User: Which surface of the target does this antibody Fv cover? The target is a peptidase M15C domain-containing protein from Mycolicibacterium fortuitum.

Target sequence: MVGDVIGIFEDLYSVRFPVEKMRTVDHYPRAADELSMEDNNTSAFNCRPLPSGSWSLHAYGRAVDINPLVNPYISATGDLQPVTARAYLDRTRTDQGMIRDGDVVVRTFAARGWRWGGHWRDPIDYQHFERR

Starting design: VH: EVKLVESGGGLVKPGGSLKLSCAASGFTFSDYSMSWVRQSPEKRLEWVAEVLRSGNKKYYPDTVTGRFTISRDNAKNILYLEMSSLRSEDTAMYYCTRLEKTYENVYRMAYWGQGTLVTVSA VL: DILLTQSPASLSASVGETVTITCRASENILDDLAWYQQKQGKSPQLLVYNADSLEEGVPSRFSGSGSDTQFSLKINTLQPEDFGTYYCQHSFTRKLTFGGGTKLEIK

Computed backbone of the complex, before any changes:
């Protein structure tokens, strides 16, 4: 999975997809996910356990979150993360680094077997790509 | 054991309205997303509405957006489809379906009702 | 939108023959493909999901295959009850999309 992630970012570079920043989780106070998302930080590895006590797909290199401010997460109950991303619920905007249905970034991940969370119904996760 | 029974179909004039119902039994209704799929006289299948388990999120294709409203009553185990501004193109057999989901968020329909016929004719 | 194109649109075959029908997606949908059978006068019934997973109770003469954009349903040793119409479906986007169908008739 790590080799897949490296290859995916190489492919994204070749198609000129803009990633604003990609900082390690320890850049943010207490590794707070909300602060990382508010800073539009792309992440591929995070060693934080799930609430269930198991490890997330990020811990195994099987998930990537890209530009999370412009590509927010909406929970099953409608909670927006990051809370400052309200303007980016409008997916018709053309801000750099937004991921929309049919975009080259979605096809790039799909070519390597990765699914986009923006296609999901509950939750909706516009930043998220994963492979099981 | 899973049973879905549609009702409320009939003949209606263009521009008219109709409300379909689907009575569900044999499973915990509130645990599943539900949908409506229609089949035209030419035998084409089209998904036309989906409502998630709680009733809070609903999805529609462009062909029916603004004219159809899906809803559910989890206390009575009934799924509804309200149809308005009906057109001749809406003539179809309407099926109630239970959506099955994998952990990868892949959806399929393992359970279908027998359908209720809607005819839109002048 | 990601369209599904089935081929052939119709097909005649005899009992005992082996047939293959295909479904092509306009974009990569990974393994997000299901197959349904509809017999005359009945509602559709699920045969295959996730491209190659056989639904419980479906005879082993049915098999699904493919990924990405090209998918097939194979029916070995056709039985009289296998005649009807077959549909593919994906859920790769927030839309549930069906193919146009393949009618399988007795030769």
């Amino acid at each position: 999975m790590v080799g897949d992630v490296i290859g995916i970012f190489e492919d994204l570079y070749s198609v000129r997809f803009p990633v604003e920043k990609m900082r390690t989780v320890d850049h943010y106070p207490r590794a707070a996910d909300e602060l990382s998302m508010e800073d539009n930080n792309t992440s591929a590895f995070n060693c934080r356990p799930l609430p269930s006590g198991s490890w997330s797909l990020h811990a195994y290199g099987r998930a990537v979150d890209i530009n999370p401010l412009v590509n927010p997460y909406i929970s099953a109950t409608g909670d927006l993360q990051p809370v400052t991303a309200r303007a980016y619920l409008d997916r018709t905007r053309t801000d750099q680094g937004m991921i929309r249905d049919g975009d080259v970034v979605v096809r790039t991940f799909a070519a390597r077997g990765w699914r986009w969370g923006g296609h999901w119904r509950d939750p909706i996760d516009y930043q998220h790509f994963e492979r099981r | 054991e899973v049973k879905l029974v549609e009702s409320g179909g009939g003949l209606v004039k263009p521009g008219g309205s109709l409300k379909l119902s689907c009575a569900a039994s044999g499973f915990t209704f509130s645990d599943y997303s539900m949908s409506w799929v229609r089949q035209s006289p030419e035998k084409r299948l089209e998904w036309v509405a989906e409502v998630l388990r709680s009733g809070n999120k609903k999805y529609y294709p462009d062909t029916v957006t603004g004219r159809f409203t899906i809803s559910r009553d989890n206390a009575k185990n009934i799924l509804y489809l309200e149809m308005s501004s009906l057109r001749s193109e809406d003539t179809a057999m309407y099926y109630c379906t239970r959506l099955e989901k994998t952990y990868e968020n892949v959806y399929r329909m393992a359970y279908w009702g027998q359908g209720t016929l809607v005819t839109v004719s002048a | 939108d990601i369209l599904l194109t089935q081929s052939p649109a119709s097909l005649s075959a005899s009992v005992g023959e082996t047939v293959t029908i295909t479904c092509r997606a306009s974009e990569n949908i990974l393994d997000d493909l299901a197959w349904y059978q509809q017999k005359q006068g009945k509602s559709p019934q699920l045969l295959v999901y996730n491209a190659d997973s056989l639904e419980e109770g479906v005879p082993s003469r049915f098999s699904g295959s493919g990924s990405d954009t090209q998918f097939s349903l194979k029916i070995n040793t056709l039985q009289p009850e296998d005649f009807g119409t077959y549909y593919c479906q994906h859920s790769f986007t927030r839309k549930l999309t069906f193919g146009g169908g393949t009618k399988l008739e007795i030769k």

Model: It covers a mostly looped, charged patch running from Ala110 to Tyr126, plus Arg132. Numbering is sequential along each chain, not an antibody scheme, and binder residues carry a VH or VL label. All structures and binding outcomes here are computational estimates, and none has been measured.

User: What about VH E50Q + VL N28Y + VL L96W? VH Glu50 forms a salt bridge with target Arg121, VL Asn28 hydrogen-bonds to the Ala110 backbone, and VL Leu96 grazes Arg121.

Model: This mutant is a poorer predicted binder than the starting design, which remains the incumbent. VH Gln50 hydrogen-bonds to Arg121, VL Trp96 rests against it, and VL Tyr28 lies on Ala110 and Ala111. The added packing may not repay the lost charge pair and backbone bond.

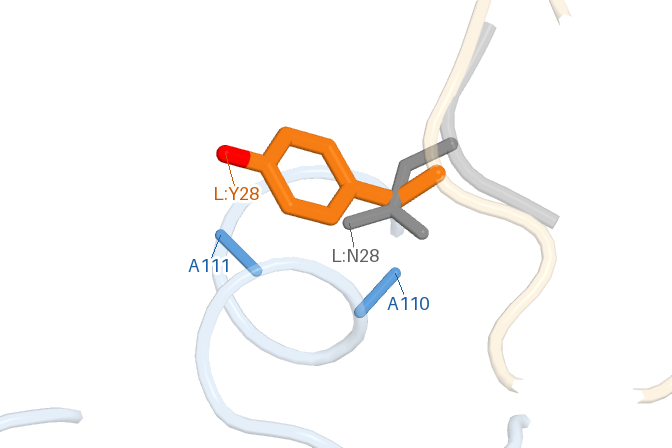
VL N28Y beside target Ala110 and Ala111, with the old side chain gray, the new one orange and target residues blue. Throughout, dashed lines are the polar contacts of just the one model drawn; some don't hold up in repeat predictions, and the text doesn't count them.

User: And VH L52T? That CDR-H2 leucine sits against target Arg121 and Asp122.

Model: The predicted effect is positive, making this the incumbent. VH Thr52 touches only Asp122, and VH Arg53 loses its salt bridge there, but VH Asn56 reaches the Ala76 backbone, VH Lys57 meets Ile124, and VL Ser91 bonds to Arg121. A smaller side chain probably lets the loop settle closer.

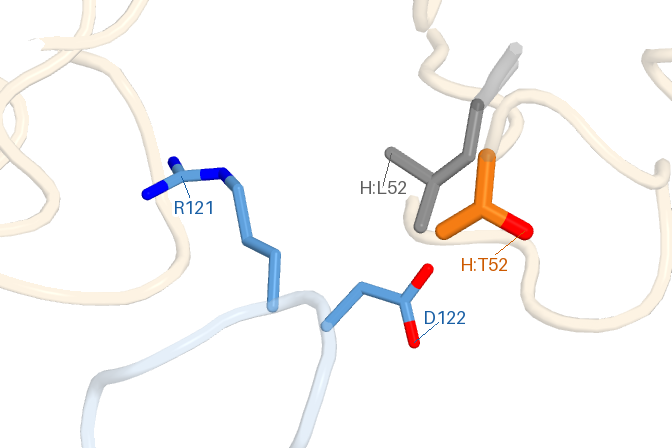
VH L52T with target Arg121 and Asp122.

User: How does VH E104S + VL T93S + VL R94L fare? VH Glu104 pairs with target Arg115 and touches Arg132, while VL Thr93 contacts His119 and Arg121. VL Arg94 hydrogen-bonds to Gly118, Trp120, Arg121 and Tyr126, and touches His119 and Ile124.

Model: The modelled interaction gets weaker. VH Ser104 keeps only Arg115 packing, VL Ser93 gains a bond to Asp101, and VL Leu94 retains just His119 and its backbone bond to Arg121. Losing the arginine's polar network is a plausible cause, though three mutations share the result.

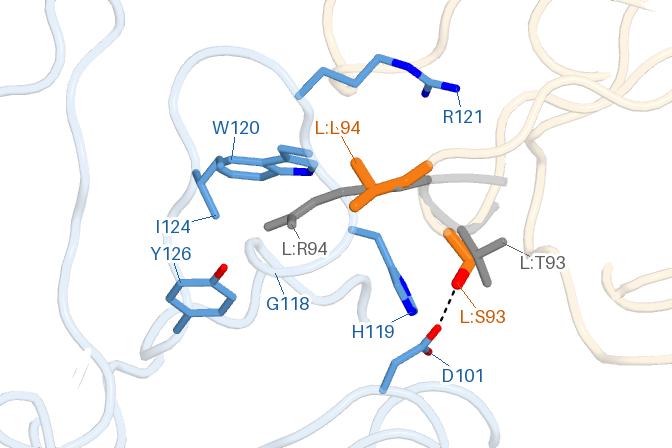
VL R94L + VL T93S with target Asp101, Gly118 through Arg121, Ile124 and Tyr126.

User: What of VH Y107Q + VL N28W + VL K95Y? VH Tyr107 lies against target Arg121, VL Asn28 bonds to Ala110, and VL Lys95 brushes Arg121.

Model: The calculation strongly disfavors it. VH Gln107 still meets Arg121, VL Tyr95 hardly does, and VL Trp28 trades the hydrogen bond for packing on Ala110 and Ala111. CDR-H3 also loses links to Arg115 and Asp122. Aromatic rings suit arginine's flat, charged end, so removing VH Tyr107 may contribute.

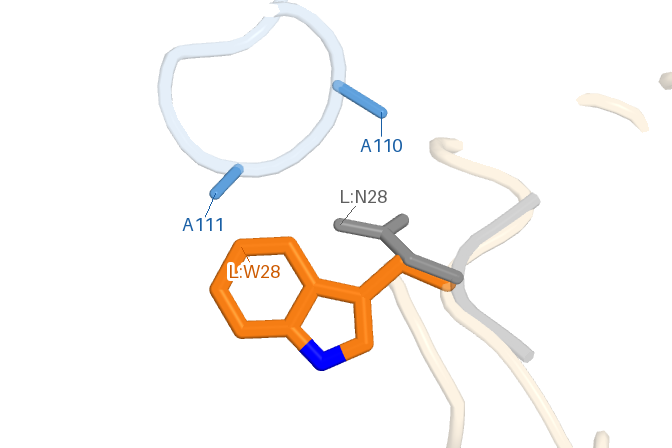
VL N28W beside target Ala110 and Ala111.

User: Consider VH Y59L + VH E104Q + VL R94E. VH Tyr59 touches target Arg121 and bonds to its backbone, VH Glu104 pairs with Arg115, and VL Arg94 spans Gly118 to Tyr126.

Model: The predicted effect is negative. VH Leu59 and VH Gln104 keep their packing but lose the hydrogen bond and salt bridge respectively. VL Glu94 holds only a backbone bond to Arg121. Shorter and oppositely charged, it seems unable to replace arginine's hydrogen-bond donors.

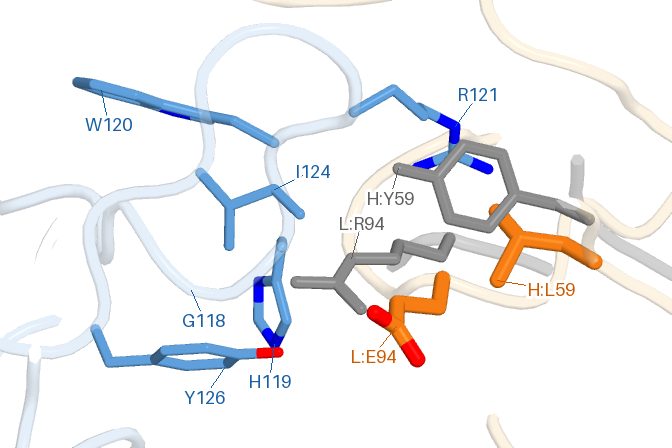
VL R94E + VH Y59L with target Gly118 through Arg121, Ile124 and Tyr126.

User: What happens with VL L30A + VL D32E + VL T93I? VL Leu30 nestles against target Ala110, Gly113 and Arg115, VL Asp32 skims Arg115, and VL Thr93 contacts His119 and Arg121.

Model: It is a much poorer predicted binder. The model cannot place it reliably, so new contacts cannot be read. Alanine may leave the leucine's space unfilled, but either other mutation could matter.

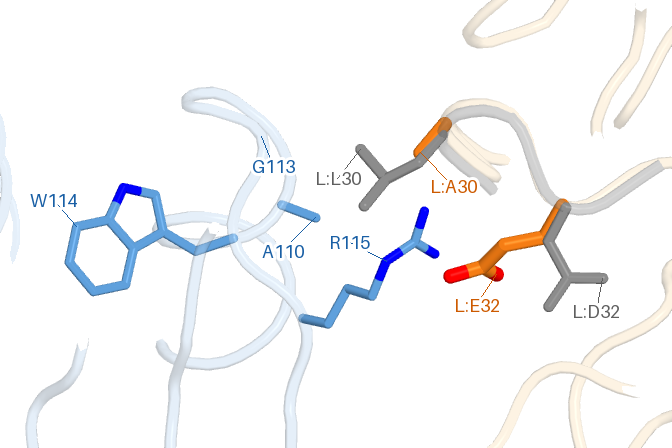
VL L30A + VL D32E overlaid on the incumbent's pose, with target Ala110, Gly113, Trp114 and Arg115.

User: And VH V106M alone? This CDR-H3 valine only just reaches target Arg115.

Model: Predicted binding is essentially unchanged, so the incumbent stays. The longer methionine does lie against Arg115, but that extra contact apparently adds little.

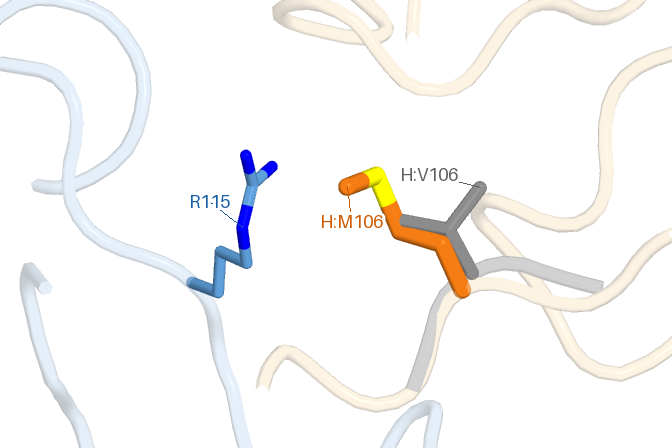
VH V106M beside target Arg115.

User: How about VH Y59F + VH Y103R + VL L30M? VH Tyr59 bonds to the target's Arg121 backbone, VH Tyr103 touches Arg132, and VL Leu30 contacts Ala110, Gly113 and Arg115.

Model: This combination is disfavored by the calculation. VH Phe59 still packs but lacks the bonding hydroxyl, VH Arg103 finds no stable partner, and VL Met30 loses Ala110. Positive charge near Arg132 may be unwelcome, although no mutation is isolated here.

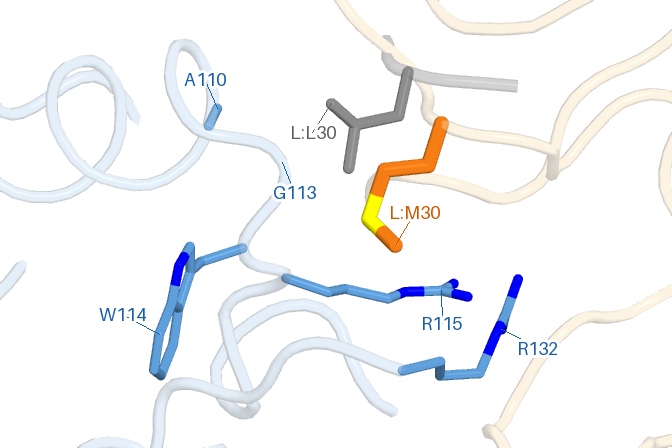
VL L30M with target Ala110, Gly113, Trp114, Arg115 and Arg132.

User: What does VL R94L do by itself? The CDR-L3 arginine bonds to target Gly118, Trp120, Arg121 and Tyr126.

Model: The result is a poorer predicted binder. Leucine rests on His119 and Arg121 and keeps the backbone bond to Arg121, but the other bonds disappear. This site appears to need a long hydrogen-bond donor, consistent with both earlier mutants here.

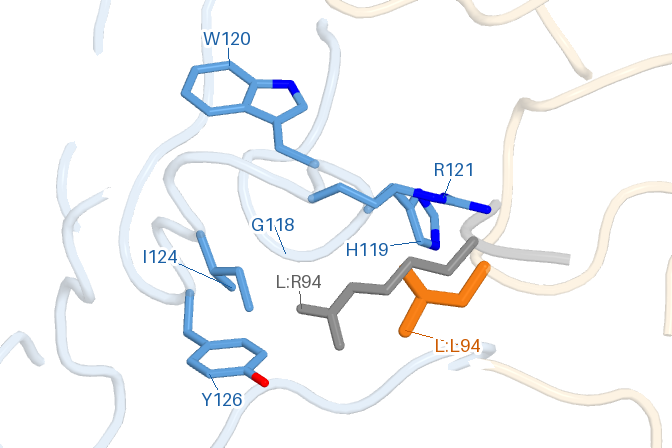
VL R94L with target Gly118 through Arg121, Ile124 and Tyr126.

User: And VL L30N, replacing the CDR-L1 leucine against target Ala110, Gly113 and Arg115?

Model: The modelled interaction weakens. Asparagine bonds to the Gly113 backbone and still touches Arg115, yet leaves Ala110, as does VL Asn28. Together with the alanine and methionine mutants, this suggests that leucine's branched, nonpolar shape fits best.

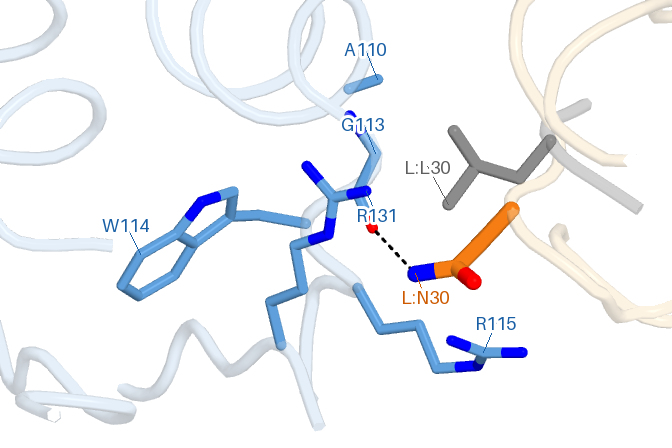
VL L30N with target Ala110, Gly113, Trp114, Arg115 and Arg131.

User: What about VH T52N? The threonine rests on target Asp122.

Model: Its predicted effect is negative. Asparagine hydrogen-bonds to Asp122, but the contacts with Ala76 and Ile124 vanish, along with the VL Ser91 bond to Arg121. All three were also absent with leucine, so the larger side chain probably costs more than its new bond provides.

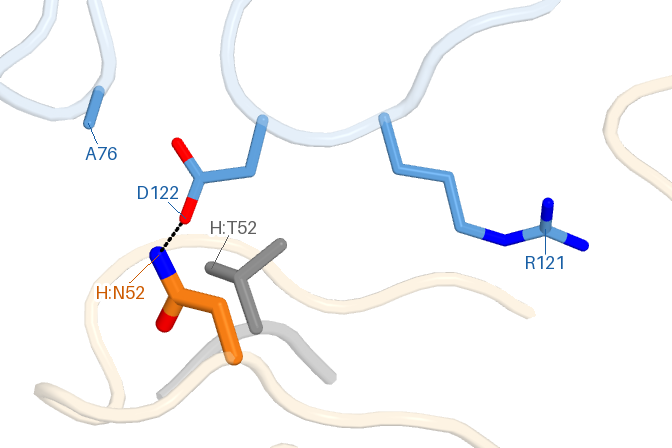
VH T52N with target Ala76, Arg121 and Asp122.

User: And VH T52S, at that same contact with target Asp122?

Model: The calculation rates it about level, and threonine stays. Serine preserves the Asp122 contact, suggesting that a small hydroxyl-bearing side chain suffices and threonine's methyl matters little.

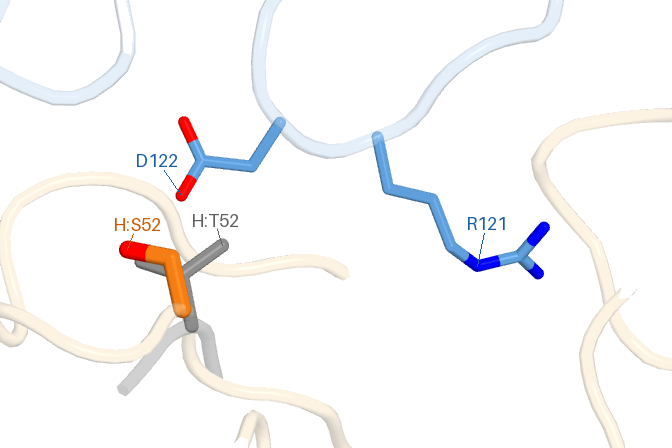
VH T52S with target Arg121 and Asp122.

User: How does VH Y103E + VH V106M + VL F92Y do? VH Tyr103 touches target Arg132, VH Val106 grazes Arg115, and VL Phe92 packs against His119 and bonds to it through its backbone.

Model: It is a better predicted binder and becomes the incumbent. VH Glu103 makes a backbone hydrogen bond to Arg132, VH Met106 lies on Arg115, and VL Tyr92 keeps both His119 contacts. VH Glu104 loses its salt bridge, while VL Arg94 gains Trp120 packing and drops its backbone bond to Arg121. Methionine alone was neutral, which points toward the other mutations or the combination. Negative charge near Arg132 may help, but the contacts don't settle it.

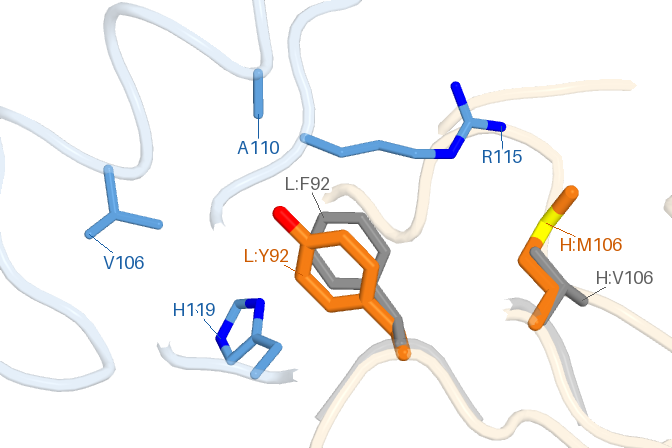
VL F92Y + VH V106M with target Val106, Ala110, Arg115 and His119.

User: What about VH S54L + VH K57R + VH E104S? VH Ser54 brushes target Ala76, VH Lys57 bonds to Ser75, pairs with Asp122 and touches Ile124, and VH Glu104 rests on Arg115 and Arg132.

Model: The modelled interaction is about as strong, so these mutations are not kept. VH Leu54 reaches Thr77, and VH Arg57 adds an Arg121 backbone bond to lysine's contacts. VH Ser104 loses Arg132, and VL Arg94 stops packing on Trp120. Gains and losses may cancel.

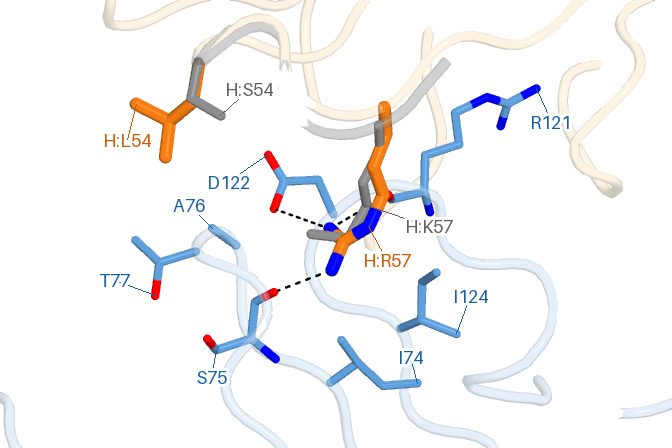
VH K57R + VH S54L with target Ile74 through Thr77, Arg121, Asp122 and Ile124.

User: Which design comes out best overall?

Model: The one carrying VH L52T + VH Y103E + VH V106M + VL F92Y. It is a far better predicted binder than the start, with a confidently modelled interface.

Final design: VH: EVKLVESGGGLVKPGGSLKLSCAASGFTFSDYSMSWVRQSPEKRLEWVAEVTRSGNKKYYPDTVTGRFTISRDNAKNILYLEMSSLRSEDTAMYYCTRLEKTEENMYRMAYWGQGTLVTVSA VL: DILLTQSPASLSASVGETVTITCRASENILDDLAWYQQKQGKSPQLLVYNADSLEEGVPSRFSGSGSDTQFSLKINTLQPEDFGTYYCQHSYTRKLTFGGGTKLEIK

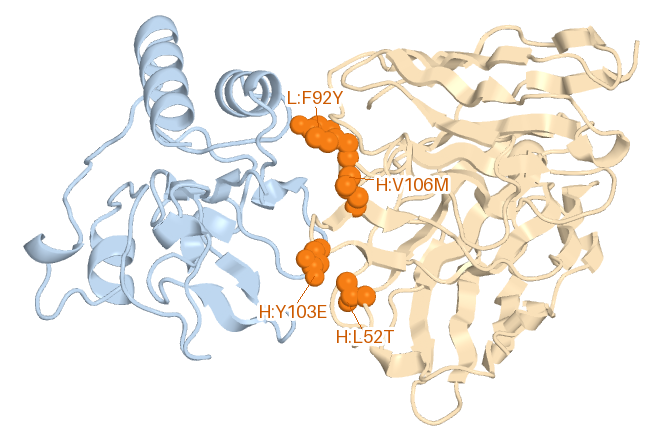
The final complex, with the target pale blue, the binder pale orange and side chains that differ from the start as orange spheres.

User: What does this target want from a binder?

Model: The predictions favor surrounding target Arg121 with an acid and aromatic rings, supplied by VH Glu50, VH Tyr59 and VH Tyr107, though these were changed only in combinations. Single mutations give firmer support to arginine at VL 94 for bonding to Gly118 and Tyr126, leucine at VL 30 against Ala110, and threonine or serine at VH 52 beside Asp122.

The best model also has a base at VH 57 for Asp122, an acid at VL 31 for Arg115, an aromatic at VL 92 on His119, and an acid at VH 103 near Arg132. VH 104 and VH 106 appear more tolerant.

The calculations argue against larger residues at VH 52, replacing VL Arg94 or VL Leu30 and, less certainly, bulky aromatics at VL 28. A new hydrogen bond is not favored when the surrounding contacts are lost with it.